The starting design is a 72-residue minibinder that sits against a transcriptional repressor from Chloroflexota, possibly a single domain of that protein.

Target sequence: MPQPTLSQRAQRLRDSGYKLTHARLTVLTVIESADGHLTSAELLDRVNETDATIGRASVFRALDLFTRLSLVRPTYIDSSVTPTYVLMPNGHHHHIICTRCSKVIEFEDCGLTPLKQELETRLHVQLTGHLLEFYGLCGDCVDAPPLTEETE

Starting binder: QNYVSMRVTPNITARLDDRGDLTVSVRRDGVIREATLEADNGGYDPEFDALDLSADDYALIFAAKRTLRALQ

Here is the predicted structure of the unmutated complex.
Amino acid sequence: MPQPTLSQRAQRLRDSGYKLTHARLTVLTVIESADGHLTSAELLDRVNETDATIGRASVFRALDLFTRLSLVRPTYIDSSVTPTYVLMPNGHHHHIICTRCSKVIEFEDCGLTPLKQELETRLHVQLTGHLLEFYGLCGDCVDAPPLTEETE
Amino acid sequence: QNYVSMRVTPNITARLDDRGDLTVSVRRDGVIREATLEADNGGYDPEFDALDLSADDYALIFAAKRTLRALQ
């Protein structure tokens, strides 16, 4: 059965001259379906759950390609030495990321058009895009007991 | 020399040549194993898979690759 609709990022991958291999589509779909940011380990686990025949090297080659094409970006959270991969935004799809549980809250309609126009006028520039991402605590984490602490 | 290299962990070294081929050397139990991941499109790579790298090692290696590419 043919794929019914390609995501905007999958279209960008194809338009950049790359085949939409099963491995590449699987990795991209996993990242796009995530409720939050995915570490490399979480991404591997989810890809393996979807298709265990996709090898680790193929997953990381896809991630490297997606990073080079600005479909995703590596982000280092909580002083981690390994990255968490985050989708680069599509237009009005913006994220609030919980720094405690990594839940992603999506929102649209960021309300930045007046600011964009003000900056273009005041600074004499033309803005062709923006990236908006907030970090904080989601509702569950704001109400949760404090994390275990070393109060000695 | 046609490559740049760095130590990724105490037991893993990565080098990137000017063609974009990534060679990874892994020291395990006193034995060094090495494999090259070619720059061309994704495919089956049994030599690289045989290094039996963890997810964290892969993440560190590809983070190192990005650093090495910037140095070229």
């Amino acid at each position: 059965m043919p794929q019914p609709t390609l995501s905007q990022r999958a279209q960008r991958l194809r338009d950049s001259g790359y085949k939409l291999t099963h491995a590449r589509l699987t990795v991209l779909t996993v990242i796009e379906s995530a409720d939050g940011h995915l570490t490399s380990a979480e991404l591997l686990d989810r890809v393996n759950e979807t298709d265990a025949t996709i090898g680790r090297a193929s997953v990381f080659r896809a991630l490297d390609l997606f990073t080079r094409l600005s479909l995703v970006r590596p982000t280092y959270i909580d002083s981690s030495v390994t990255p968490t991969y985050v989708l680069m935004p599509n237009g009005h799809h913006h994220h609030i990321i919980c720094t405690r549980c990594s839940k992603v809250i999506e929102f649209e309609d960021c309300g930045l058009t007046p600011l964009k126009q003000e900056l273009e006028t005041r600074l004499h520039v033309q803005l062709t895009g923006h990236l908006l991402e907030f970090y904080g605590l989601c509702g569950d984490c704001v109400d949760a007991p404090p994390l275990t602490e070393e109060t000695e | 020399q046609n490559y740049v290299s760095m130590r990724v962990t105490p037991n893993i070294t990565a080098r990137l040549d000017d063609r974009g081929d990534l060679t990874v050397s892994v020291r395990r139990d006193g034995v060094i194993r090495e494999a090259t991941l070619e720059a061309d499109n994704g495919g089956y790579d049994p030599e690289f898979d045989a290094l039996d790298l963890s997810a964290d090692d892969y993440a560190l290696i590809f983070a190192a690759k990005r650093t090495l590419r910037a140095l070229q």

The binder's second helix supplies most of the contacts. Its Y58, A59 and F62 gather around the target's F60, while K65 and R69 form salt bridges with the target's D64. Binder loops add backbone hydrogen bonds, from N41 and G43 to the target's R61 and from L53 to the target's R56. All structures and binding changes described here are computed, not measured. Each mutant is compared with the baseline, the best design up to that point.

## Mutant 1: Y58E and R66I

With Y58E and R66I introduced, predicted affinity falls sharply. In the baseline, Y58 lies against the target's R56, A57 and F60, and R66 touches its P74. The mutant cannot be placed reliably on the target. Trading an aromatic ring for a carboxylate plausibly spoils the packing, though R66I may share the blame.

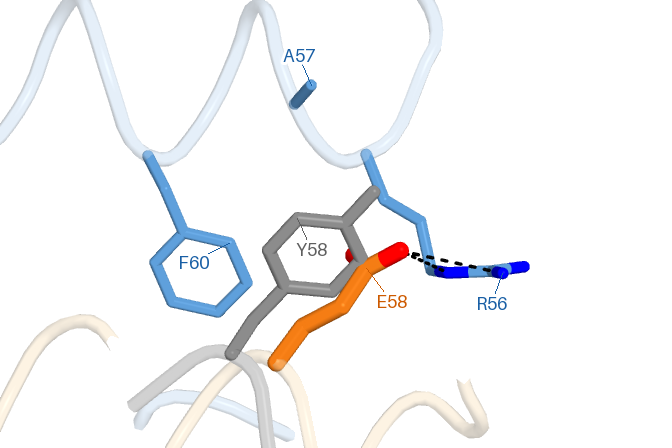
Y58E beside the target's R56, A57 and F60, with the old side chain in gray, the new one in orange and target residues in blue. Here and below, any dashes link polar atoms that lie close in one sampled model; a bond that most other predictions lack is treated as absent in the text.

## Mutant 2: D40E and F62W

When D40E and F62W enter the baseline, modelled binding weakens. The binder's D40 has no lasting contact, whereas F62 fits against the target's F60, R61 and D64. No dependable bound structure emerges, but the larger tryptophan ring is the likelier cause, since it alters an occupied site.

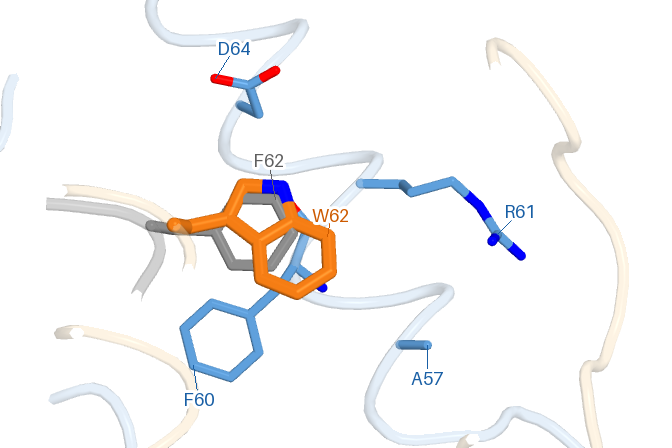
F62W with the target's A57, F60, R61 and D64.

## Mutant 3: A59Q

After A59Q, the predicted interface is less stable. The alanine's methyl group rests on the target's F60 and T82, and with glutamine the binder's placement becomes uncertain. This single edit suggests that the site has little room for a long, polar side chain.

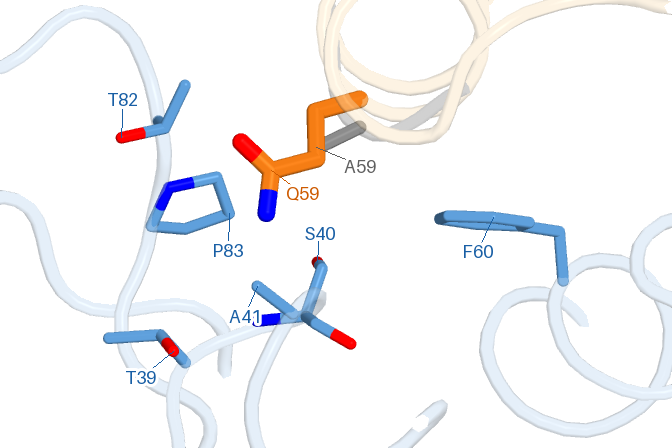
A59Q among the target's S40, F60, T82 and P83.

## Mutant 4: D49I and A63I

The D49I and A63I mutant is expected to bind far more weakly than the baseline. D49 only grazes the target's A57, and A63 its Y76. Such light contacts do not explain the loss, and without a credible bound arrangement, the cost of removing a charge cannot be separated from that of adding bulk.

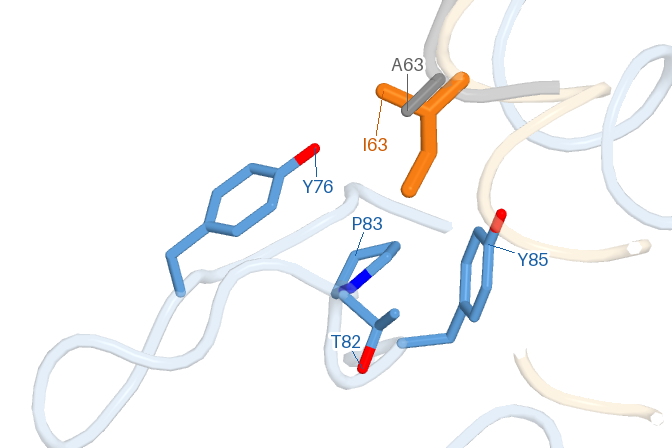
A63I, laid onto the earlier design's pose, near the target's Y76, T82, P83 and Y85.

## Mutant 5: D45E and L53F

For D45E with L53F, computed affinity is higher than the baseline's. In the binder's loop, D45 hardly reaches the target's R61, but E45, one methylene longer, forms a salt bridge with it and a hydrogen bond to the target's S58. F53 keeps the leucine's backbone hydrogen bond to the target's R56, and the neighbouring D52 gains a salt bridge with that arginine. Better charge pairing probably helps, although neither edit is tested alone. Both pass into the baseline.

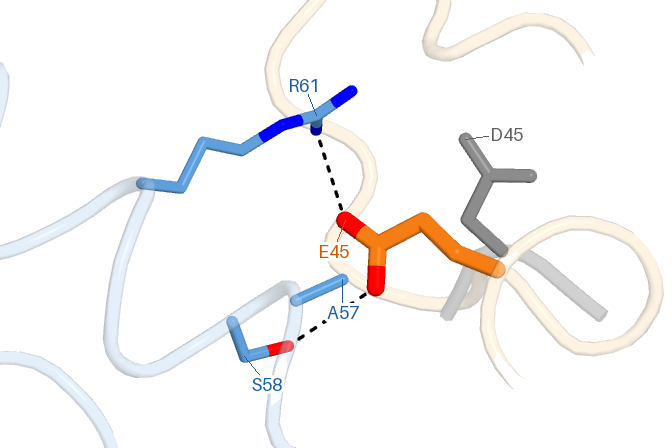
D45E with the target's A57, S58 and R61.

## Mutant 6: D56S

With D56S, predicted affinity drops. The binder's D56 leans on the target's T82, which the shorter serine scarcely touches, and the binder's L60 loses its packing there too. The aspartate seems to help seat this end of the helix.

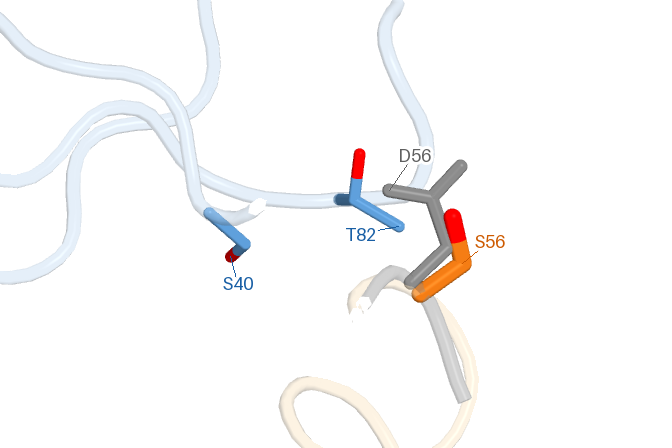
D56S near the target's S40 and T82.

## Mutant 7: A63L

Introducing A63L weakens modelled binding. Leucine, like alanine, merely brushes the target's Y76, while farther along the helix the binder's R69 stops packing against the target's R68. The extra hydrophobic surface gains no contact and may nudge the helix out of place.

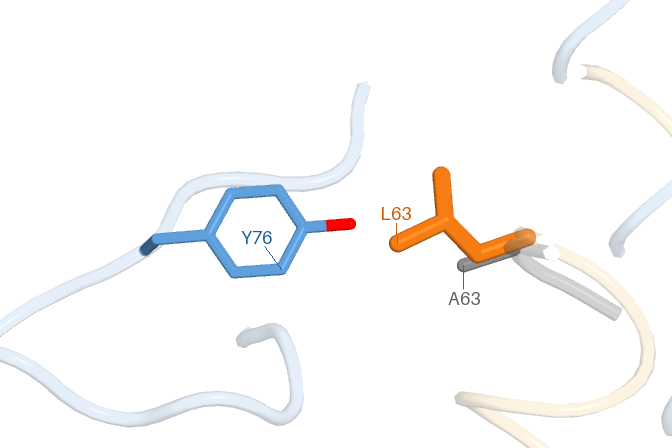
A63L beside the target's Y76.

## Mutant 8: E45D and F62W

The interface after E45D and F62W is predicted to be much less stable, and no reliable complex forms in the model. E45D shortens the side chain that reaches the target's S58 and R61, while F62W enlarges the ring against its F60, R61 and D64. The binder may suffer from having two contacts with R61 disturbed at once.

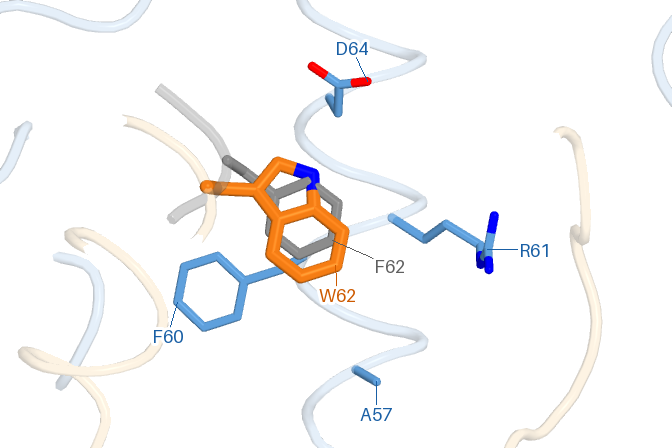
F62W against the target's A57, F60, R61 and D64.

## Mutant 9: I32T and G42I

The I32T and G42I mutant is expected to bind more strongly than the baseline. Binder position 32, on a strand, makes no steady contact with either side chain. G42 just skims the target's R61, whereas isoleucine extends light contact to its K19, T21 and R24. The binder's E45 also now packs against R61. Added nonpolar surface in the loop is a reasonable explanation, but an indirect effect of I32T remains possible. Both edits are carried forward.

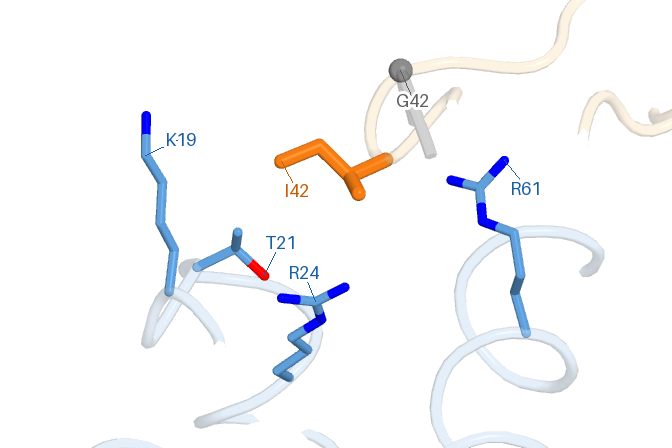
G42I with the target's K19, T21, R24 and R61.

## Mutant 10: L60E and A63G

For L60E with A63G, computed affinity is lower. L60 covers the target's V81 and T82, which glutamate hardly touches, and glycine gives up alanine's faint contact with the target's Y76. The binder's distant E45 also loses its salt bridge to R61 and its packing on A57 and R61. Lost hydrophobic contact and a more flexible helix could each contribute.

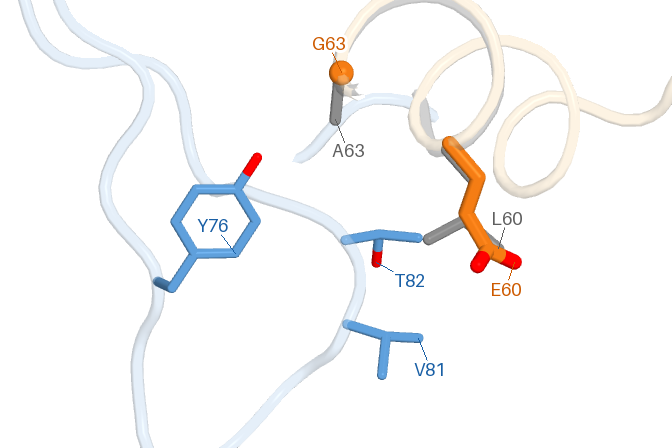
L60E and A63G near the target's Y76, V81 and T82.

## Mutant 11: F48R and A59T

With F48R and A59T in place, predicted affinity falls steeply, and the binder finds no well-defined position. In the baseline, F48 lightly touches the target's A57, and A59 sits against its T82 and P83. Branched threonine may crowd that spot, while arginine would add positive charge near a target surface already bearing R56 and R61.

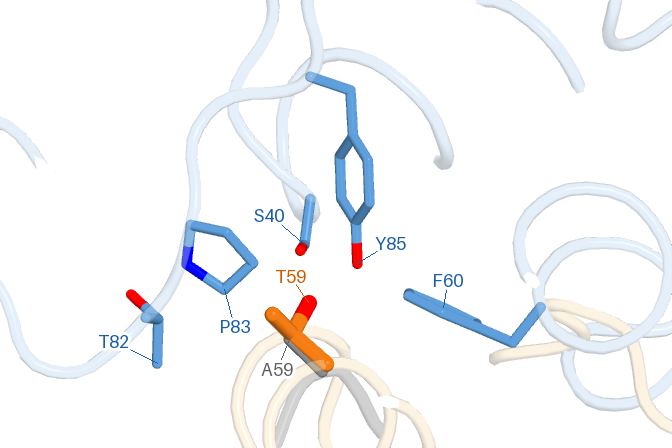
A59T, laid onto the earlier design's pose, among the target's S40, F60, T82, P83 and Y85.

## Mutant 12: G43A and F62I

When G43A and F62I are introduced, modelled binding is greatly weakened, leaving the bound structure unresolved. G43 hydrogen-bonds through its backbone to the target's R61, and alanine may restrict the loop shape this requires. Isoleucine lacks the flat ring that F62 lays against the target's F60, R61 and D64. Either edit could be responsible.

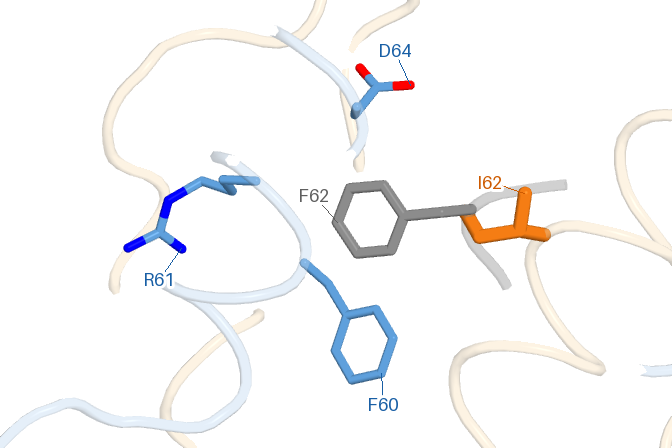
F62I with the target's F60, R61 and D64.

## Mutant 13: A59V and R66L

After A59V and R66L, the predicted interface is far less stable, with no convincing placement of the binder. Valine adds two methyl groups where A59 already meets the target's T82 and P83, so crowding is again plausible. R66 only skirts the target's D64, T67, P74 and Y76, but losing its charge near D64 may also matter.

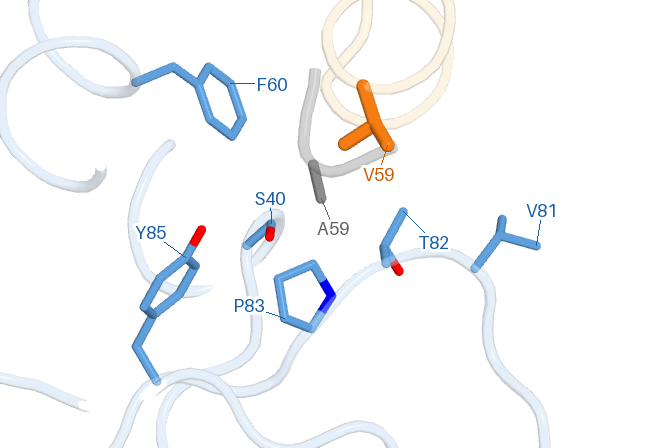
A59V among the target's S40, F60, T82, P83 and Y85.

## Mutant 14: A55K and A59F

The A55K and A59F mutant is expected to bind much more weakly than the baseline. A55 nestles against the target's S40, A41 and L44, and A59 against its T82 and P83. The mutant's contacts cannot be assigned, but two large side chains would presumably hold the helix away from the surface.

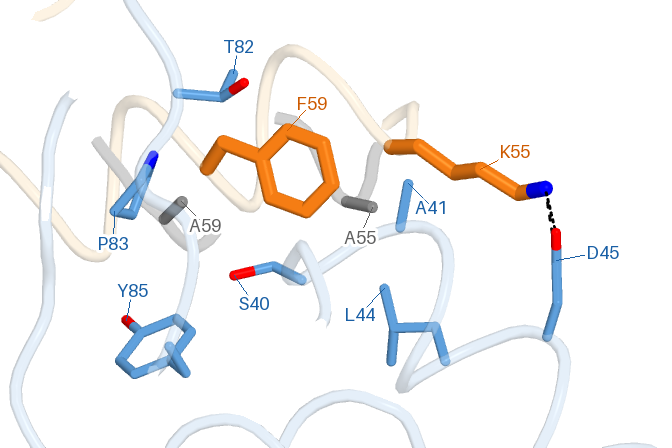
A59F and A55K with the target's S40, A41, L44, T82 and P83.

## Mutant 15: Y44S

For Y44S, computed affinity is higher. The binder's Y44 has no stable contact, and serine only just touches the target's S58. The clearer gains lie nearby, where the binder's I42 now packs against the target's K19, and its D49 against G55. Removing the bulky ring may let the loop settle closer. The edit joins the baseline.

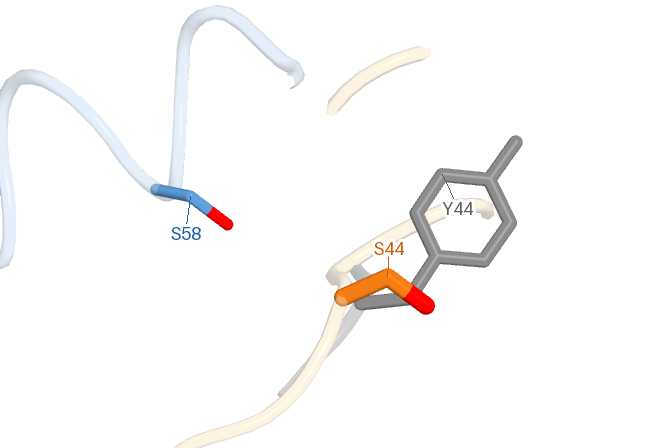
Y44S beside the target's S58.

## Mutant 16: S54D

With S54D introduced, predicted affinity holds about steady. Serine and aspartate both make only glancing contact with the target's R56, and no salt bridge appears. An opposite charge nearby is apparently not enough without suitable geometry. The baseline keeps S54.

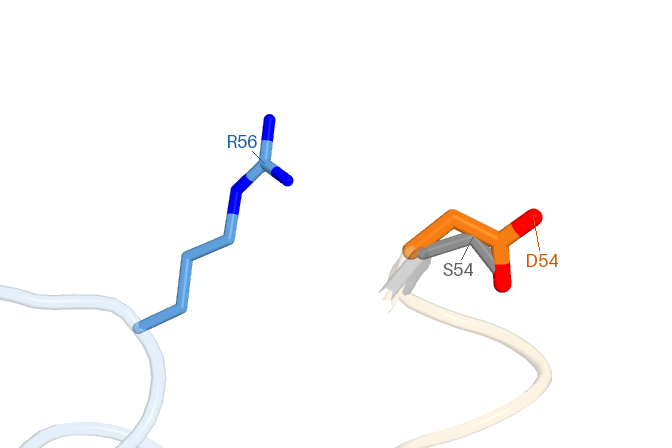
S54D near the target's R56.

## The final design and its interface

The best design is mutant 15, which carries I32T, G42I, Y44S, D45E and L53F. It is predicted to bind far better than the starting design, and its interface is modelled with confidence.

Final binder: QNYVSMRVTPNITARLDDRGDLTVSVRRDGVTREATLEADNIGSEPEFDALDFSADDYALIFAAKRTLRALQ

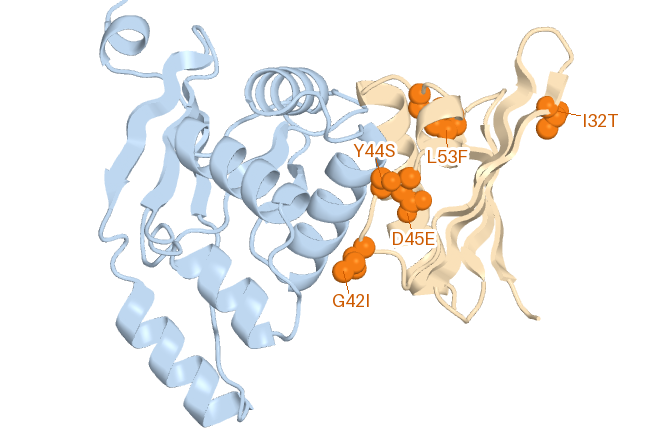
The whole final complex, with the target in pale blue, the binder in pale orange and side chains that differ from the start as orange spheres.

The predictions favor a second helix that keeps its original close fit. The binder's Y58 and F62 present aromatic rings around the target's F60, and the small A55 and A59 let the helix lie close to the surface. D56 and L60 rest on the target's T82, while the basic K65 and R66 pair with its D64.

Ahead of that helix, the predictions favor acidic side chains that reach the target's arginines, with E45 paired to R61 and D52 to R56. Backbone hydrogen bonds from binder positions 41 to 43 and 53 hold the same two residues. The binder's nonpolar I42 packs against the target's K19 and T21, its F48 and D49 meet the stretch from G55 to A57, and position 44 does better with serine than with tyrosine.

On the binder, the predictions argue against enlarging A59, lengthening A63 to leucine or shortening D56 to serine. Replacing Y58 or F62, putting a charge at 55 or 60, and giving up G43 also look unfavorable, though that evidence comes only from paired edits.